User: The target is a Crp/Fnr family transcriptional regulator from Yersinia ruckeri: MFHEGERLNDCLLLEKGSIDTLRYTPRGNEKIFKQFQRGEFIAIAAAFMDHNRHPMNIRATSNGHALLISVQELRQLCQQHTNLCISILKYVCQQLHETVNQVDLLLSGAAAERLAAYLLTLKETQHSNMLDLPLNRIQLATSLGMRNETLSRLMSEWKKKKYIQYRANWLELLDIPQLRAIACHLMRIF

The starting minibinder is: EEYDYGLQRLSGNFYVLYWTSDPEDYPNFSPEEREEAYRFLIRVFGRFLDEEEAEAFERSFRRR

Where do they meet?

Reply: Structures and outcomes here are computer predictions, based on a model's assessment of the interface rather than on measurement.

The binder's second strand pairs with a target strand, with binder Y15, L17 and W19 making backbone hydrogen bonds to target L68, A66 and G64. Nearby, binder Y3 rests against target A60, S62 and N63. The binder's first helix covers a largely hydrophobic surface that includes target L13, F41, I69 and L84. Each candidate is compared with the template, the best design so far.

User: What does W19F+E53V do?

Reply: It ranks about the same, so the template stays. The smaller ring at binder 19 keeps the strand pairing but loses contact with target L14 and A66, along with the hydrogen bond to the S62 backbone. In the binder's second helix, V53 gains packing against target H81. The replacements could be individually neutral or could offset each other.

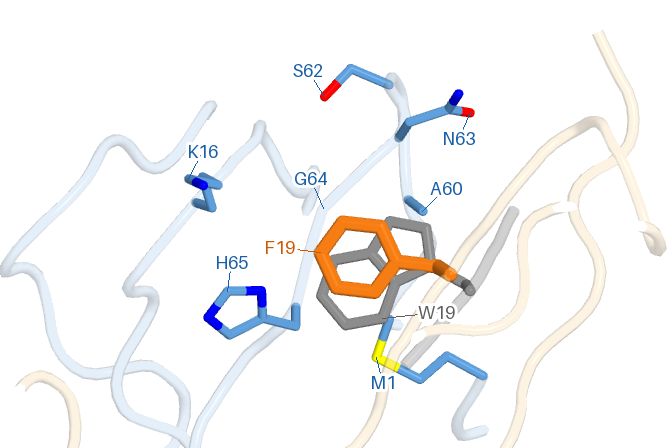
W19F beside target M1, A60 and S62 to H65, with the old side chain gray, the new one orange and target residues blue. In every panel, a dashed line is a polar contact in that particular model; only those that persist from model to model count as bonds in the text.

User: And Y3Q+F40W?

Reply: This candidate ranks worse. In the template, binder Y3 hydrogen-bonds to the backbone of target T61 and S62, while F40, in the first helix, lies against target L13 to E15, R38 and G39. The altered binder cannot be placed reliably, so its contacts offer no explanation.

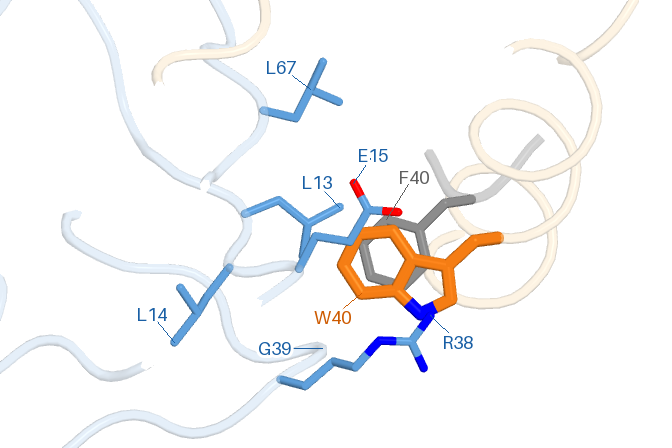
F40W with target L13 to E15, R38, G39 and L67.

User: How about Y3R+R64S?

Reply: It also ranks worse, and its placement is again uncertain. Binder R64 has no stable target partner in the template, so losing the Y3 ring is the likelier cause, though the pair does not isolate it.

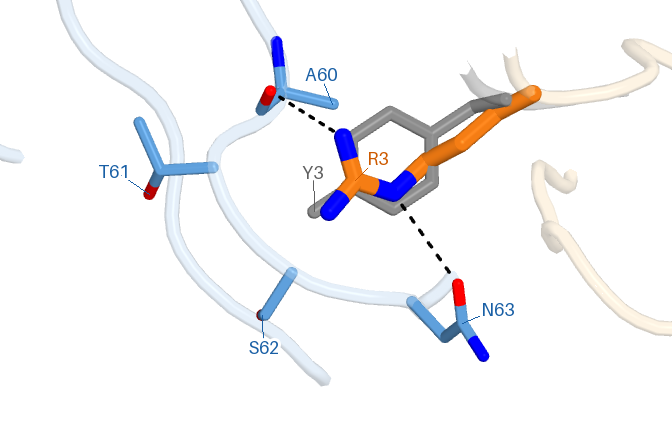
Y3R with target A60 to N63.

User: What happens with F48M?

Reply: It ranks better and becomes the template. In the binder's first helix, F48 leans only on target S87. Methionine also reaches target F41 and L84, and its backbone hydrogen-bonds to S87. A flexible hydrophobic chain probably fits this patch more easily than a rigid ring.

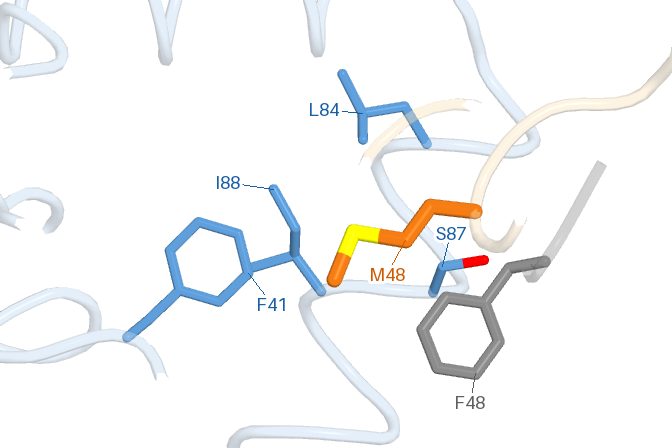
F48M with target F41, L84, S87 and I88.

User: What about A37T+R43G?

Reply: The pair ranks better, and both first-helix replacements carry forward. Binder A37 only grazes target E15 and L67, whereas threonine packs against both and hydrogen-bonds to E15. R43G removes a positive charge close to target R38. The added contact, reduced repulsion or both could account for the gain.

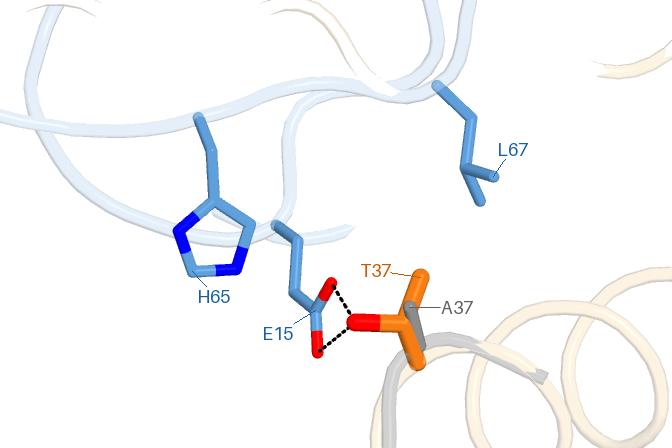
A37T with target E15, H65 and L67.

User: How does L17G+F40R fare?

Reply: It ranks far worse. Glycine at binder 17 keeps the backbone bond to target A66 but gives up leucine's packing against M1, F2 and L68. Binder R40 forms a salt bridge with target E15, yet sacrifices the ring's broad contact and brings positive charge near target R38. Binder T37 also loses its hold on E15. Lost hydrophobic packing plausibly outweighs the new bridge.

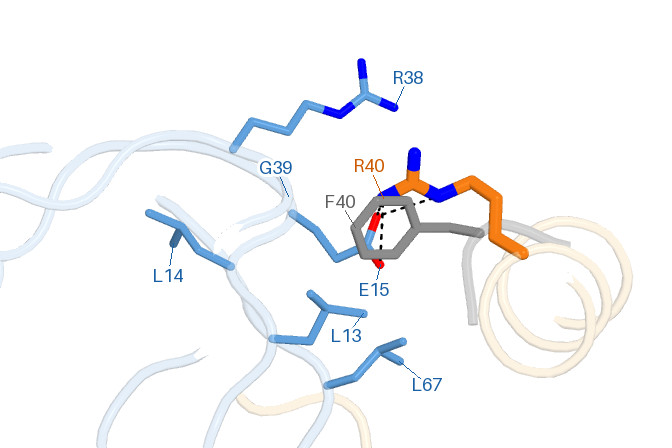
F40R with target L13 to E15, R38, G39 and L67.

User: And Y15S?

Reply: This one ranks worse. The binder strand still pairs with target L68, but serine no longer packs against that residue as tyrosine does. This suggests that the ring contributes something beyond the backbone pairing.

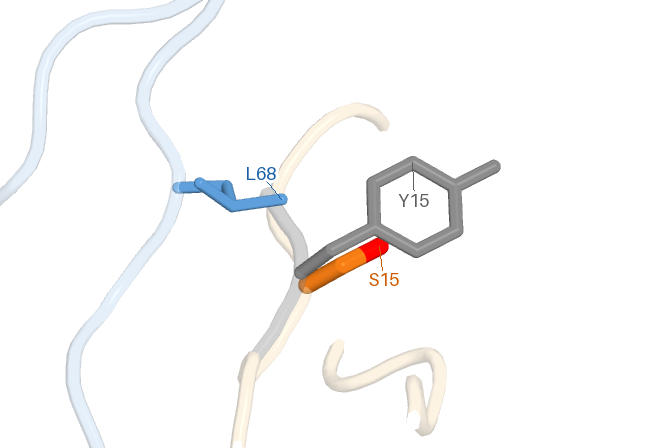
Y15S with target L68.

User: What comes of F14L+L17P?

Reply: Together they rank far worse. Both sit in the binder's second strand. Position 14 trades target I69 and E73 for L67, and position 17 loses target M1 and F2. A backbone bond to target A66 survives, but proline lacks an amide hydrogen and generally suits strands poorly. Either replacement could contribute.

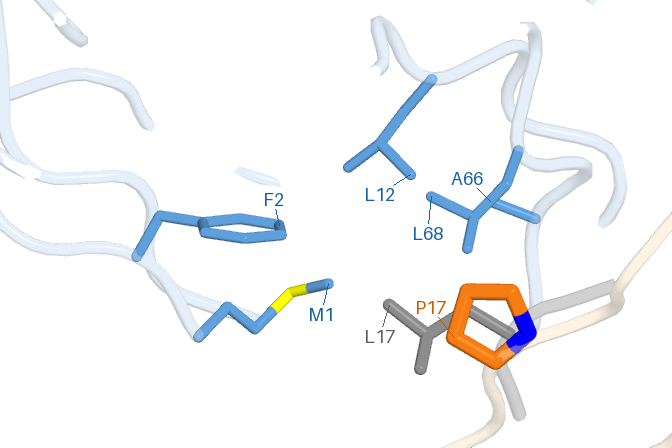
L17P with target M1, F2, L12, A66 and L68.

User: What does Y5S do?

Reply: It ranks worse. Y5, in the binder's first strand, rests on target M1, while serine makes no lasting contact. It is probably too short to cover the methionine.

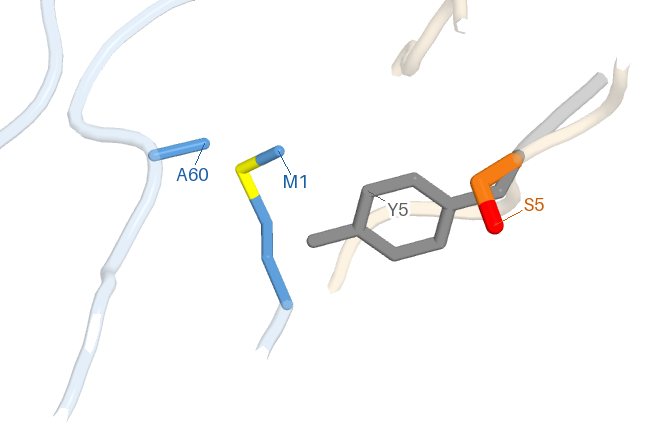
Y5S with target M1 and A60.

User: How about M48Q?

Reply: The candidate ranks far worse. Binder M48 nestles among target F41, L84, S87 and I88, and glutamine keeps none of this contact. Since the two side chains are similar in length, the likely problem is a polar amide facing a mostly hydrophobic patch.

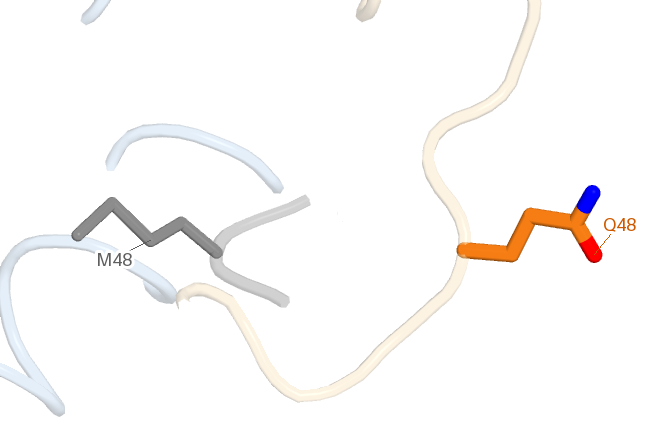
M48Q, with the old binder laid onto the new pose and no target residue close enough to draw.

User: And Y3H?

Reply: Histidine ranks worse. In this binder loop it still touches target A60, but loses tyrosine's packing against S62 and N63 and its hydrogen bonds to the T61 and S62 backbone. Tyrosine's reach and hydroxyl appear to matter, which also fits the candidates containing Y3Q and Y3R.

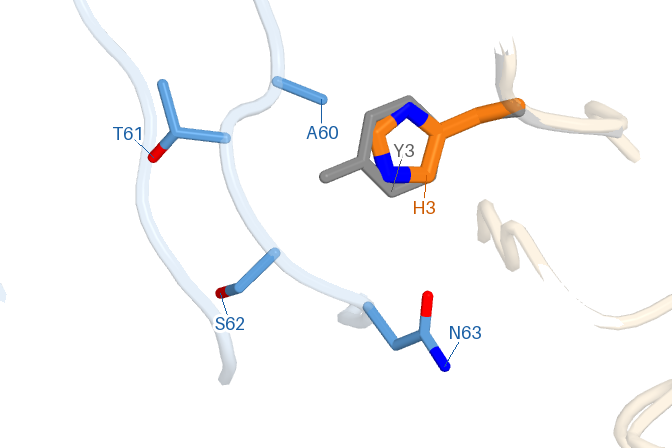
Y3H with target A60 to N63.

User: What happens with N13G?

Reply: It ranks better and joins the template. N13, in the loop just before the binder's second strand, only brushes target L68, S70 and E73. Glycine makes a backbone hydrogen bond with S70, and neighbouring binder F14 gains contact with target L77. Glycine's conformational freedom may let the strand pairing extend.

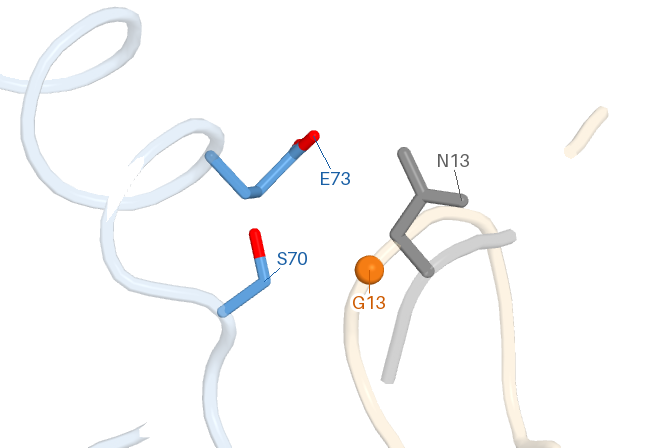
N13G with target S70 and E73.

User: What about F29L?

Reply: The ranking is essentially unchanged, so the template keeps F29. Either side chain in this binder loop lies against target H65, suggesting that the contact does not require a ring.

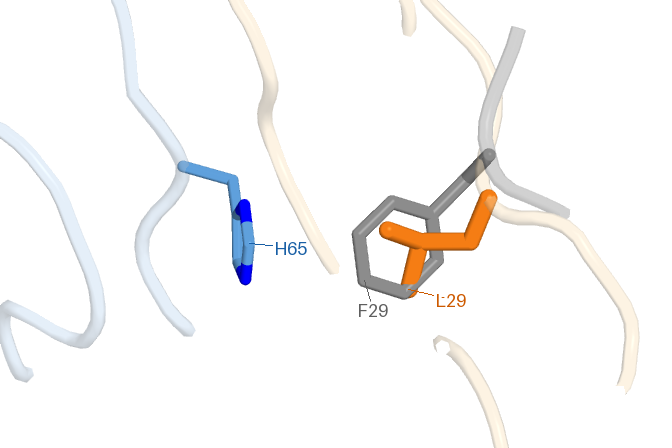
F29L with target H65.

User: How does Y15R fare?

Reply: It ranks far worse. Arginine keeps the backbone bond to target L68, packs against it and adds a salt bridge with target D10. However, binder G13 loses its bond to target S70, and binder F14 loses target I69 and E73. Accommodating arginine seems to unsettle the neighbouring stretch, costing more than the bridge provides.

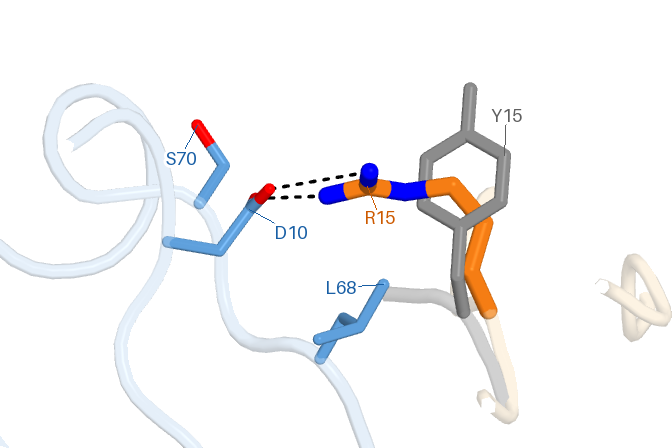
Y15R with target D10, L68 and S70.

User: And W19M+G43E?

Reply: This pair ranks far worse. Methionine at binder 19 preserves the backbone pairing but loses tryptophan's packing against target L14, N63, H65 and A66, and its hydrogen bond to S62. Binder 43 has no stable target contact before or after. The reduced packing is a plausible cause, though G43E may contribute.

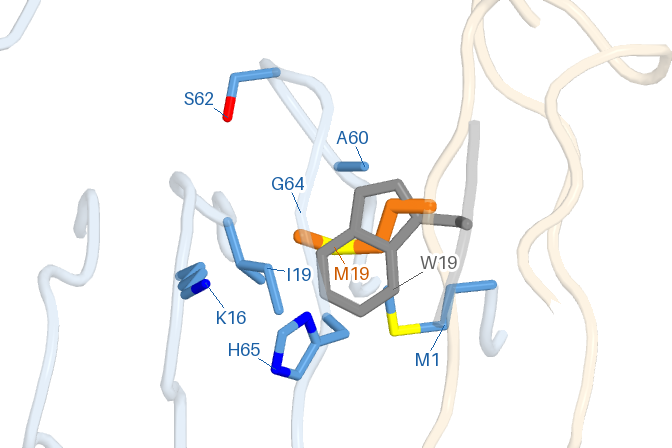
W19M with target M1, I19, A60, S62, G64 and H65.

User: What does S21D+L49M do?

Reply: It ranks better, and both loop replacements enter the template. Binder D21 hydrogen-bonds to target N63 as serine does, and binder M49 touches target H81 and L84 as leucine does. Elsewhere, binder E53 gains a hydrogen bond to the backbone of target N83. With the replaced positions keeping the same partners, the contacts do not clearly explain the gain.

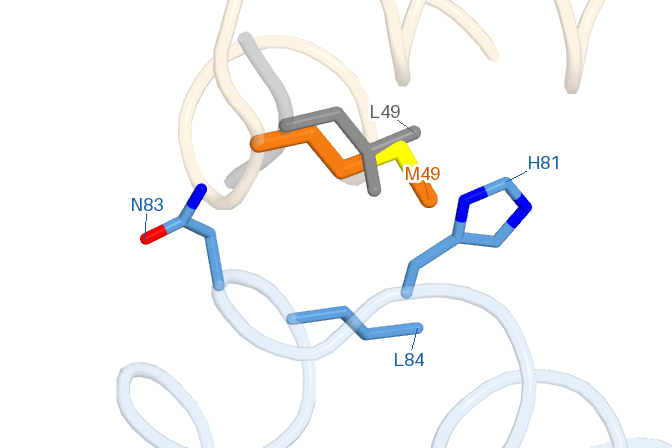
L49M with target H81, N83 and L84.

User: How about W19M+S60R?

Reply: That combination ranks worse. R60, in the binder's second helix, forms a salt bridge with target E73 where serine has no regular partner. Meanwhile binder M19 loses target L14, N63, A66 and the S62 hydrogen bond, and binder G13 loses its pairing with target S70. Both W19M candidates fall behind, which points toward methionine without isolating it.

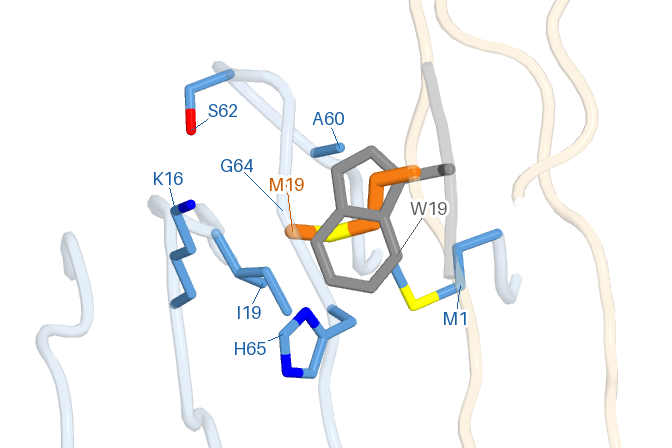
W19M beside target M1, K16, I19, A60, S62, G64 and H65.

User: And D50S+A56S?

Reply: It ranks level with the template and is not carried forward. Binder loop residue 50 loses its hydrogen bond to target N83, while position 56, in the second helix, only skims target H81 either way. That hydrogen bond appears dispensable in this pair.

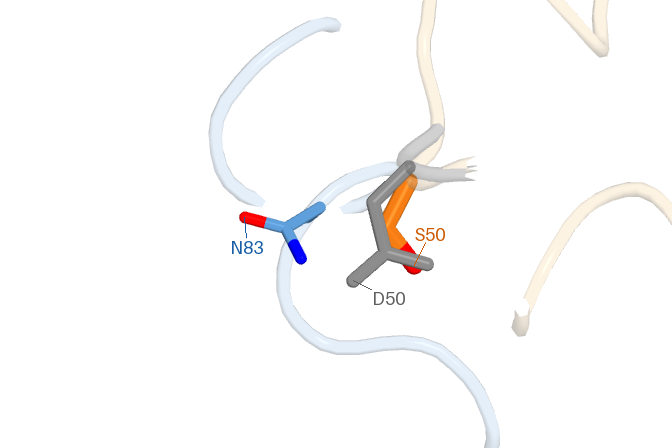
D50S with target N83.

User: Which design is best overall?

Reply: The template carrying N13G+S21D+A37T+R43G+F48M+L49M ranks far better than the start, and its interface is predicted with confidence.

Its sequence is: EEYDYGLQRLSGGFYVLYWTDDPEDYPNFSPEEREETYRFLIGVFGRMMDEEEAEAFERSFRRR

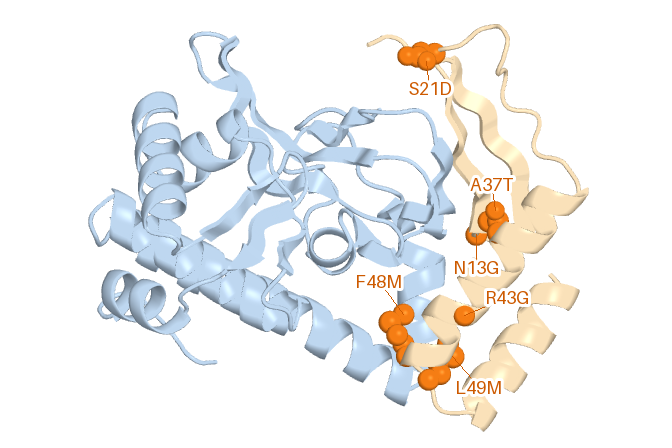
The whole final complex, with the target pale blue, the binder pale orange and side chains that differ from the start as orange spheres.

User: What does this target want from a binder?

Reply: The predictions favor a binder strand paired with target G64, A66 and L68, extended to S70 by glycine at binder 13. They favor tyrosine at binder 3 for the loop around target S62, at 5 for target M1, and at 15 beside target L68. Paired replacements also suggest keeping binder F14, L17 and an aromatic at 19, where tryptophan reaches target L14 and A66.

Along the binder's first helix, the predictions favor hydrophobic cover from F40, V44 and F45, with methionine at 48 against target F41 and L84. Binder T37 near target E15 is favored together with G43, as is D21 together with M49.

They disfavor a polar side chain at binder 48 and shorter substitutes for those tyrosines, and probably glycine or proline at 17 and methionine at 19. They also argue against gaining a salt bridge at the expense of packing or strand pairing, since every candidate making that trade ranks worse or far worse.